The target is an ESAT-6-like protein from Mycolicibacterium sediminis. Its site is an extended, mostly helical surface of aliphatic and aromatic side chains interspersed with polar ones, and the binder is a helical miniprotein of 94 residues.

Target sequence: MLADNSLRVDPVALTDGAQQFRQTHEALHALLARLPGAEDALRGKWTGSAATRGTAMWSDLHDVFSAHIDQLAGDADTLQTAARIYRNRDEQQRADIDRQV

Starting binder sequence: EASDDDDDDEFTLFEIVFGMVKHIARQAKHLKKLLRKLKDGDDDKKKEVREFLARKIKKYERFLKQVVKKIAKNPDEGKIFELLLEFADFLEDD

Predicted structure:
């Protein structure tokens, strides 16, 4: 067993981080998917210049949020891969220790 | 039944945008907490993860400022701007 904290990355903490990225991605994806419909429904109830002036801002916001959300899935995969790598290292180290005993 | 009053037409643009900003800010705070848990290490993989987290924290914070700036350019959307300013203050309190 390695007692050195610098070599022990907690696979549980990294997996928890990956789960947080996935939960955030799912929440943002669901909200983003509703944005065009909510915009259209609001415009159907609003008439006049306020609804018209909002169109450009909402389209721009949709684009920037969409680009950000696309990166979250990759971020989750990066953390999950790191967690898997460190979990495998812990398993190999335990197998080596068990053979010595 | 709450679904008649809580369908897509009830969810305002304000609450959708505020919800997305809130989730991103909470994620940034969570990444800062995770980064502090990984602060000690001379392992190259741990350094790579720490650098990844630091880059993502900066990226999320710059993204949130960018969203506030885009809304501030449209003064007719002042209600949304007020909500996002309250949220920007929330980010700065940490």
């Amino acid at each position: 067993m390695l007692a050195d904290n610098s070599l022990r990355v907690d696979p549980v903490a990294l997996t928890d981080g990956a789960q947080q990225f996935r939960q955030t991605h799912e929440a943002l994806h669901a909200l983003l998917a509703r944005l065009p419909g909510a915009e259209d429904a609001l415009r159907g109830k609003w008439t006049g210049s306020a609804a018209t002036r909002g169109t450009a801002m909402w389209s721009d916001l949709h684009d920037v949020f969409s680009a950000h959300i696309d990166q979250l899935a990759g971020d989750a995969d990066t953390l999950q891969t790191a967690a898997r790598i460190y979990r495998n290292r812990d398993e190999q180290q335990r197998a080596d220790i068990d053979r010595q005993v | 039944e709450a679904s008649d009053d809580d369908d897509d037409d009830e969810f305002t643009l304000f609450e959708i945008v505020f919800g997305m900003v809130k989730h991103i800010a909470r994620q940034a705070k969570h990444l800062k907490k995770l980064l502090r848990k990984l602060k000690d290490g001379d392992d190259d993989k741990k350094k790579e993860v720490r650098e990844f987290l630091a880059r993502k924290i900066k990226k999320y914070e710059r993204f949130l400022k960018q969203v506030v700036k885009k809304i501030a350019k449209n003064p007719d959307e002042g209600k949304i701007f007020e909500l996002l300013l309250e949220f920007a203050d929330f980010l700065e309190d940490d």

All structures and binding effects described here are computed predictions, not experimental observations. Each variant carries substitutions in the binder and is compared with the parent sequence, the best design up to that point.

F52P in the binder is expected to lower affinity for the target sharply. In the parent sequence, F52 of the second helix rests against target D75, T78 and L79. The variant cannot be placed reliably, plausibly because proline both removes the aromatic ring and disrupts the helix.

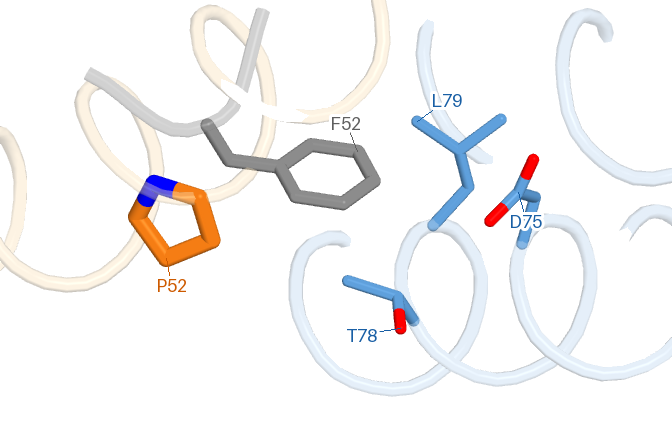
F52P is shown with target D75, T78 and L79, the old side chain in gray, the new in orange and the target residues in blue. In every panel, a dashed line is a polar contact in that particular model; the discussion ignores those that don't recur across predictions.

When introduced into this binder, V21L and Y60W are predicted to impair binding. Binder V21 touches target F65, while Y60 lies against target F21, H68 and L72 and hydrogen-bonds to D75. No dependable complex emerges, and either larger side chain might crowd the interface.

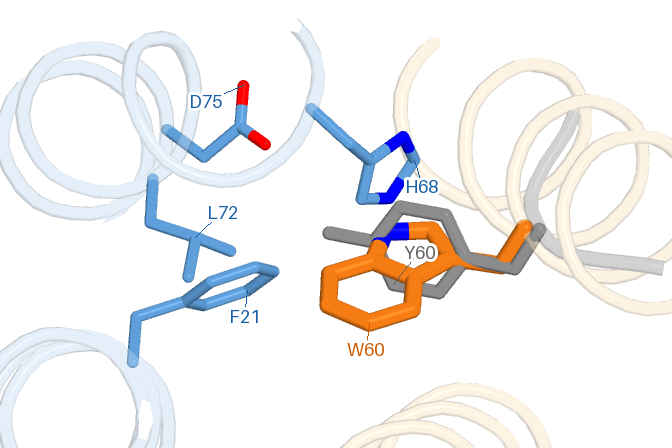
Y60W is shown with target F21, H68, L72 and D75.

What is modeled in this case is L34Y with K56I, and the pair appears to impair binding severely. Binder L34 touches target A13, and K56 forms a salt bridge with target D75. Isoleucine cannot keep that bridge, but the variant's placement is uncertain and the two effects cannot be separated.

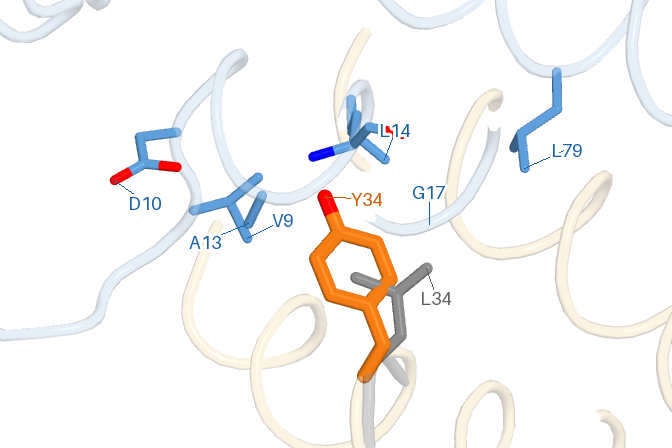
L34Y is shown near target A13, L14 and G17.

V17L is expected to raise affinity for the target. In the binder's first helix, valine reaches only target W58, whereas leucine meets both W58 and F65. The longer side chain probably fills nonpolar space between the two rings. This variant becomes the parent sequence.

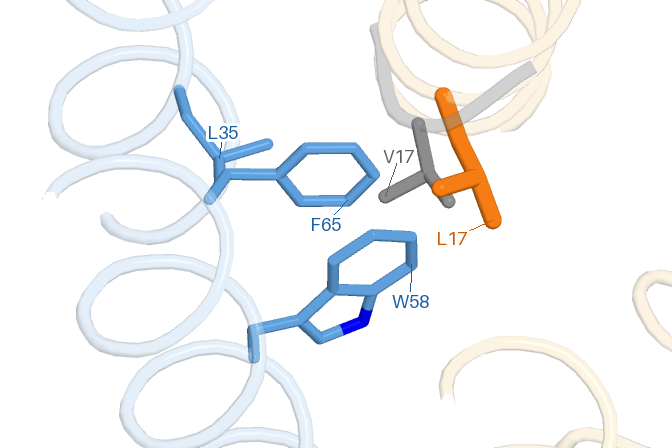
V17L is shown with target L35, W58 and F65.

Introduced into this parent, L38Y is predicted to weaken binding greatly. Binder L38 lies in a loop against target V9. The bulkier tyrosine may fit poorly there, although there is no trustworthy model of the complex to confirm it.

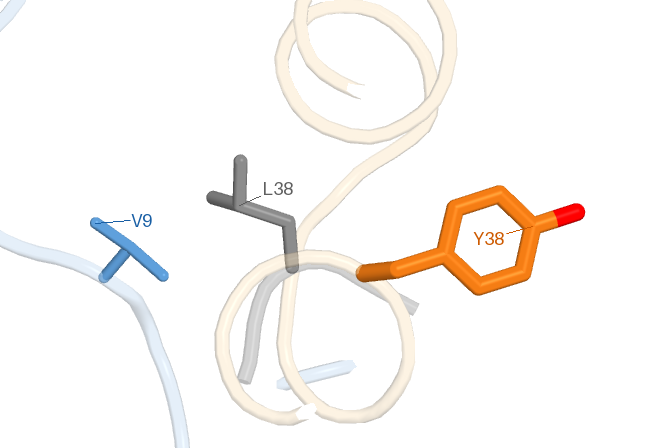
L38Y is shown beside target V9, with the variant laid onto the earlier design's pose.

Modeled together, G41S and Y60N appear to enhance binding. Binder loop position 41 makes no lasting target contact in either form. At position 60, a ring lying against target F21, H68 and L72 gives way to a small amide that hydrogen-bonds to H68. Elsewhere, binder D9 gains contact with target L42, while binder Q27 and H30 lose hydrogen bonds. N60 is the more visible change, but a contribution from S41 cannot be excluded. Both are carried forward.

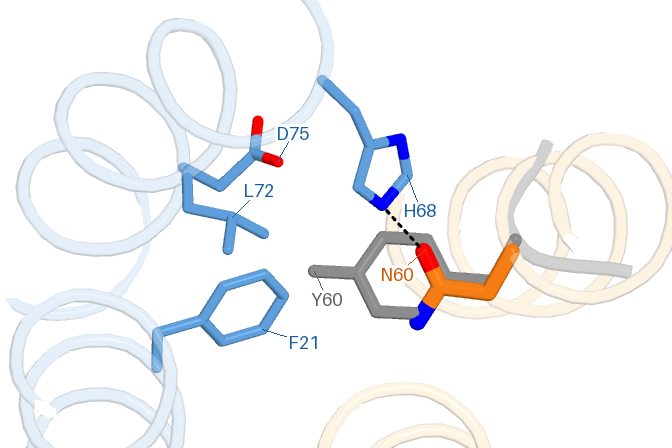
Y60N is shown with target F21, H68, L72 and D75.

M20L is expected to lower affinity. Binder M20 nestles among target L28, L31, L32 and F65, and leucine keeps all of these except L32. The long, unbranched methionine seems better able to reach across this hydrophobic patch.

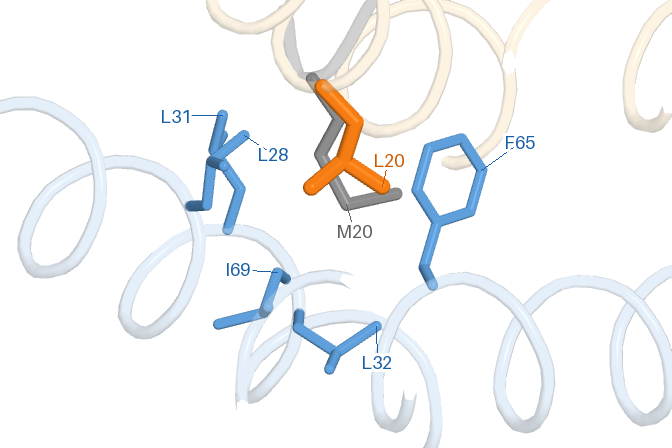
M20L is shown with target L28, L31, L32 and F65.

When introduced into this binder, H30Y and K45L are predicted to improve binding. Y30 retains histidine's contact with target Q20, and also lies over G17 and hydrogen-bonds to its backbone, which glycine leaves accessible. L45 keeps target Y86 and adds I85, a natural partner for an aliphatic group. Binder Q27 gains a hydrogen bond to target Q20, and binder F14 replaces I80 against target W58. Either substitution could supply the benefit, and both enter the parent sequence.

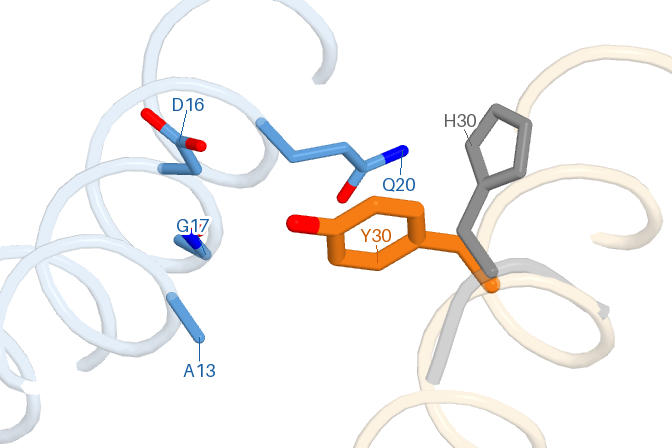
H30Y is shown with target A13, D16, G17 and Q20.

What is modeled next is M20H with L45F, and it appears to impair binding severely. The variant has no reliable bound arrangement. Polar histidine may be ill suited to the target leucines around binder M20, though phenylalanine could also disturb the fit against target I85 and Y86.

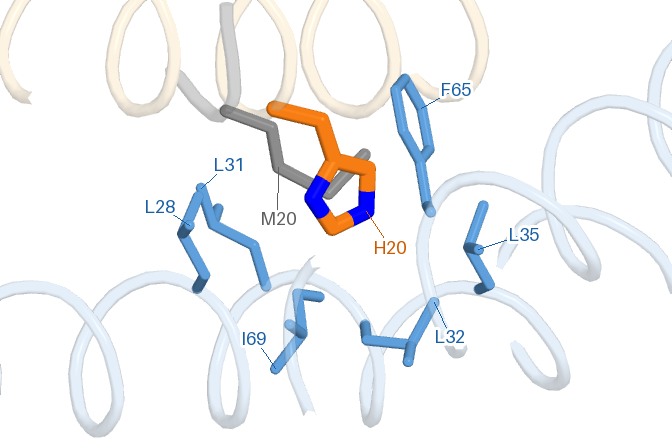
M20H is shown near target L28, L31, L32 and F65.

E10I and F14S are expected to leave affinity essentially intact. Binder E10 only grazes target L42 and W46, whereas isoleucine settles against L42. Serine gives up the contact of F14 with target W58. The changes may cancel, or both may be minor, and neither is retained.

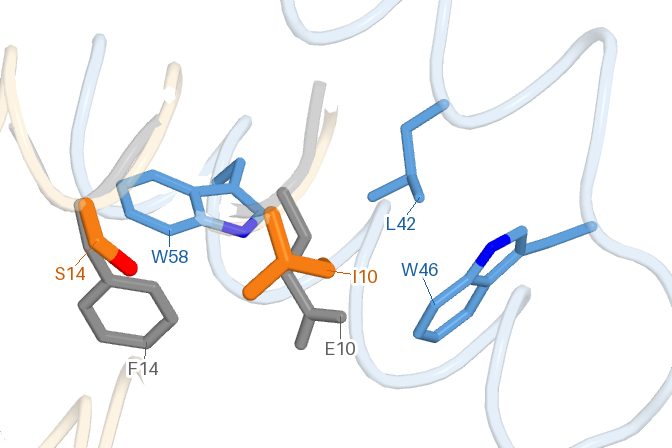
E10I and F14S are shown with target L42, W46 and W58.

Placed in this binder, V67M is predicted to weaken binding greatly. Valine touches target F65, but methionine meets L61 instead. Binder K70 also loses target V64, and binder L13 loses target E39. A compact side chain seems to seat the second helix better.

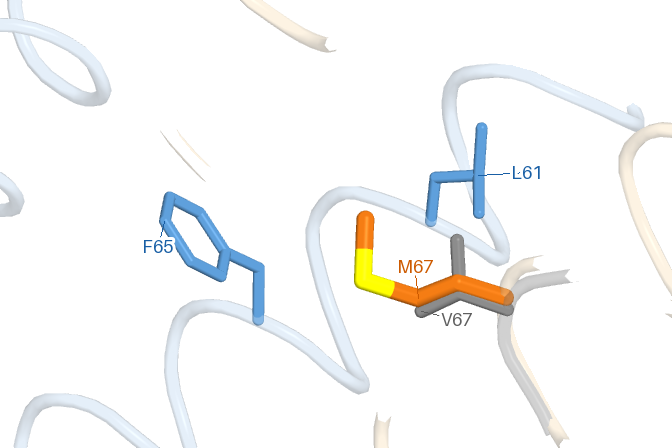
V67M is shown with target L61 and F65.

The substitution modeled here is K46E, and it appears to leave binding about the same. The hydrogen bond to the backbone of target S6 disappears, but contact with target V9 persists, as does the bond from the binder backbone to target Y86. Charge here seems to matter little, and the parent sequence stands.

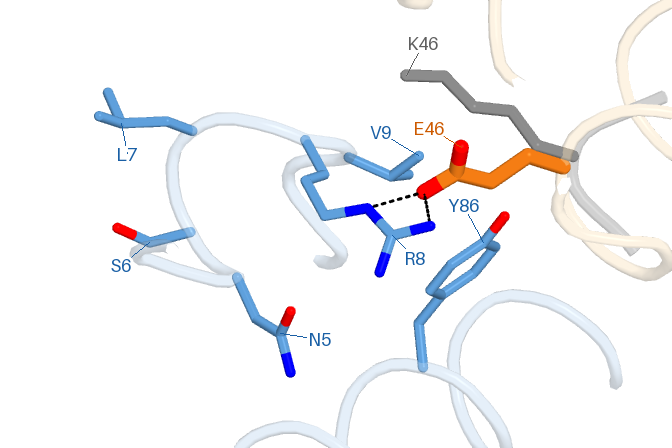
K46E is shown near target S6, V9 and Y86.

L13I and Y30E are expected to lower affinity. I13 keeps leucine's target partners, L35, A38, E39, L42 and W58. E30 still touches target Q20 but loses both packing and hydrogen bonding at G17, and binder Q27 parts from Q20. The contacts point toward position 30, although the altered branching at 13 may also matter.

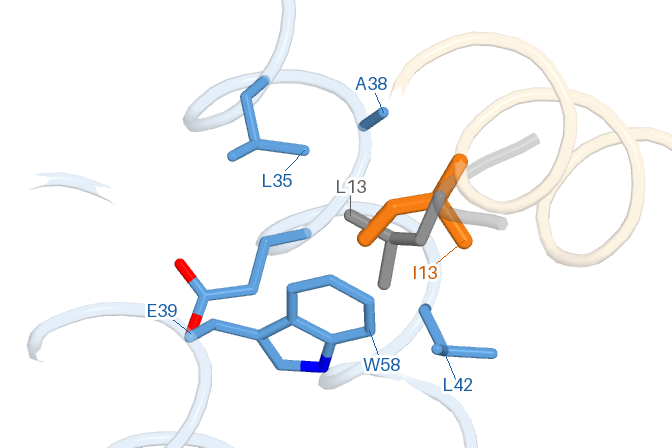
L13I is shown with target L35, A38, E39, L42 and W58.

When introduced together, L13Y and L45W are predicted to impair binding severely. Y13 keeps the same target neighbors, while W45 trades target I85 for R89. Binder D43 and K46 lose their hydrogen bonds to target Y86, suggesting that one or both large rings displace the surrounding interface.

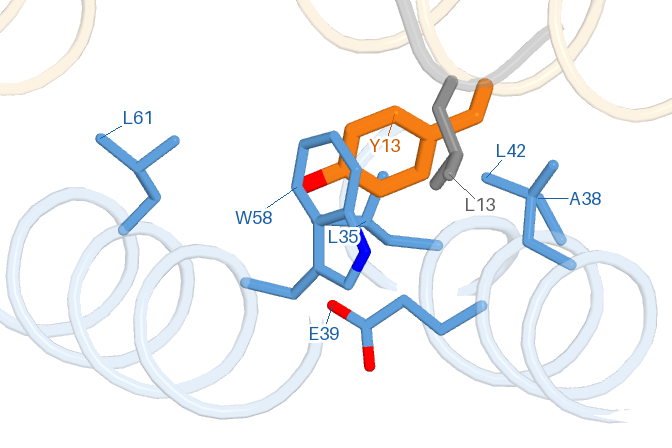
L13Y is shown near target L35, A38, L42 and W58.

What is modeled in this case is K56R with F63Q, and it appears to weaken binding greatly. Binder K56 touches target F21 and pairs with D75, while F63 covers target V64, F65 and H68. Arginine preserves the charge, so loss of the ring is a plausible cause, but the variant's position is too uncertain to tell.

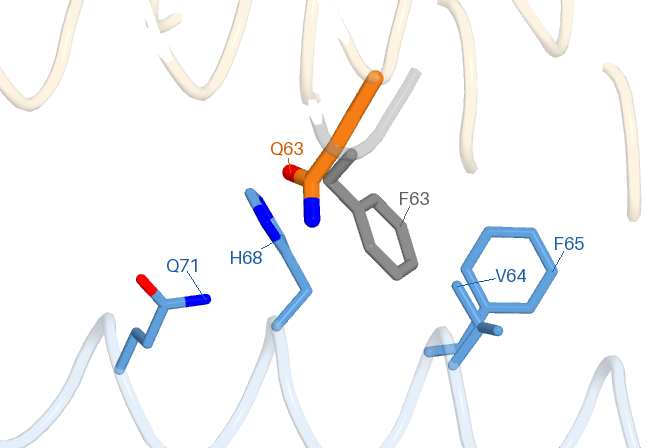
F63Q is shown with target V64, F65, H68 and Q71.

L17A and L34F are expected to lower affinity sharply. A17 still touches target W58 and F65, and F34 adds target L14 to A13. However, binder I24, F52 and L53 lose target F65, F21 and L79, respectively. Less bulk at one position, more at the other, or both may unsettle the helices.

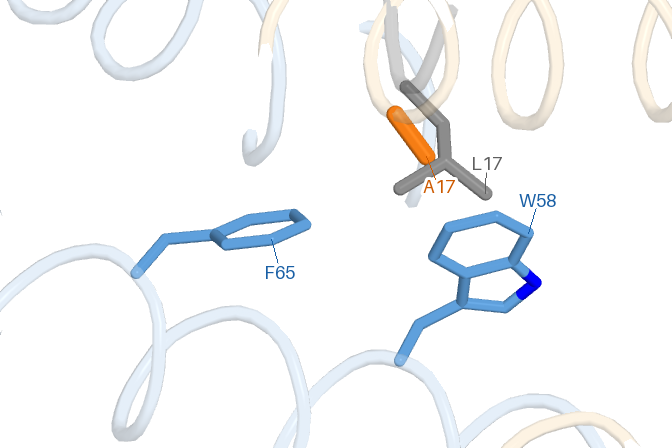
L17A is shown with target W58 and F65.

In this binder, Q27N and K46S are predicted to impair binding. The shorter N27 keeps its hydrogen bond to target Q20 but no longer packs against it. S46 gains a hydrogen bond to target Y86 while losing S6 and V9. Reduced reach at either position may be responsible.

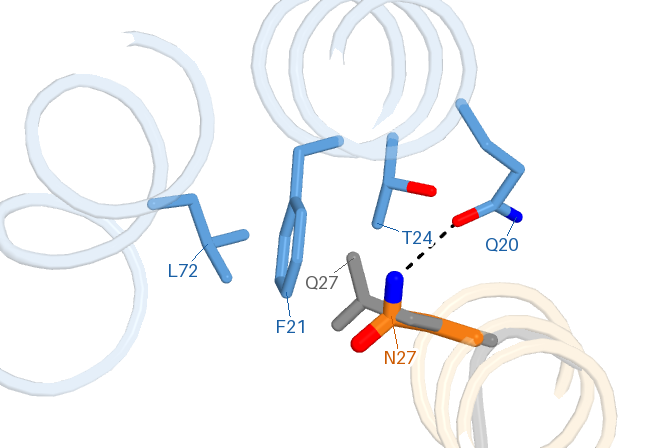
Q27N is shown with target Q20, F21, T24 and L72.

As modeled, D76K appears to leave binding largely unaffected. The binder loop loses its salt bridge with target R53, while another forms between binder D5 and target K45. The original bridge may be dispensable or compensated, and the parent sequence is kept.

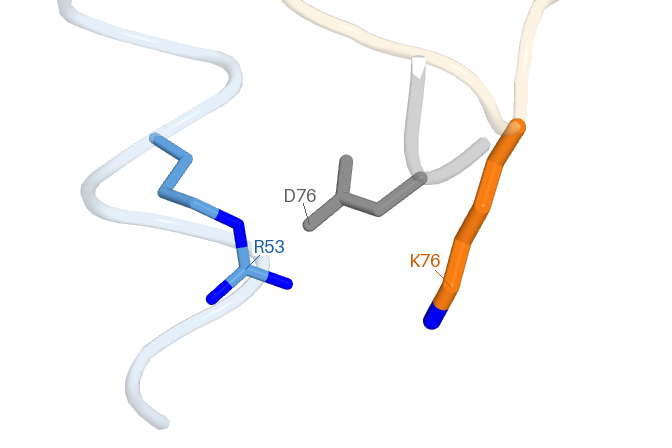
D76K is shown with target R53, with the old binder laid onto the new pose.

I16L and Y30L are expected to lower affinity sharply. L16 keeps target R34 and L35 but loses target L31. L30 lies against target G17, Q20 and F21 without tyrosine's hydrogen bond, and binder Q27 loses its hold on target Q20 and T24. Either set of losses could explain the decline.

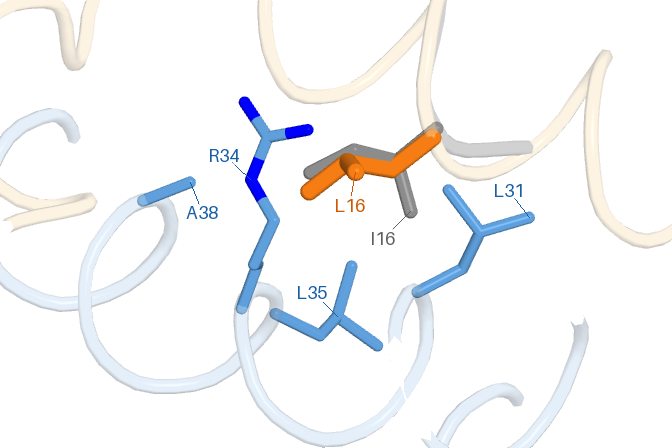
I16L is shown with target L31, R34, L35 and A38.

The best design overall carries V17L, H30Y, G41S, K45L and Y60N. It is predicted to bind far better than the starting sequence, and its interface is modeled with confidence.

Final binder sequence: EASDDDDDDEFTLFEILFGMVKHIARQAKYLKKLLRKLKDSDDDLKKEVREFLARKIKKNERFLKQVVKKIAKNPDEGKIFELLLEFADFLEDD

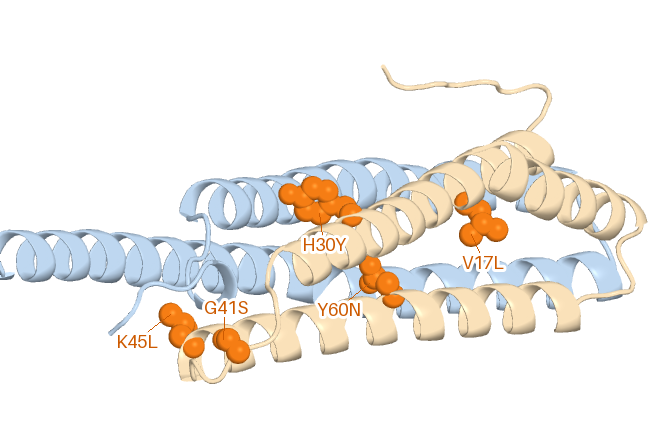
The final complex is shown with the target in pale blue, the binder in pale orange and the side chains that differ from the start as orange spheres.

The predictions favor a binder that lays two helices of closely fitted nonpolar side chains along this target. On the first, L13, I16, L17, M20 and I24 cover the target's leucines, W58 and F65. On the second, F52 meets target L79, while F63 and V67 converge on target F65. Single substitutions give the clearest preferences: leucine over valine at 17, methionine over leucine at 20, and valine over methionine at 67. Paired substitutions suggest, less certainly, a hydrogen-bonding aromatic at 30 over target G17, a moderate aliphatic group at 45 beside target I85 and Y86, and a small amide at 60 facing target H68. Binder Q27 and K56 supply polar partners for target Q20 and D75.

Charge reversal appears tolerated at binder positions 46 and 76. The predictions disfavor proline at 52 and tyrosine at 38 and, on the evidence of paired changes only, large rings at 13, 34 and 45 and polar replacements at 20 and 63.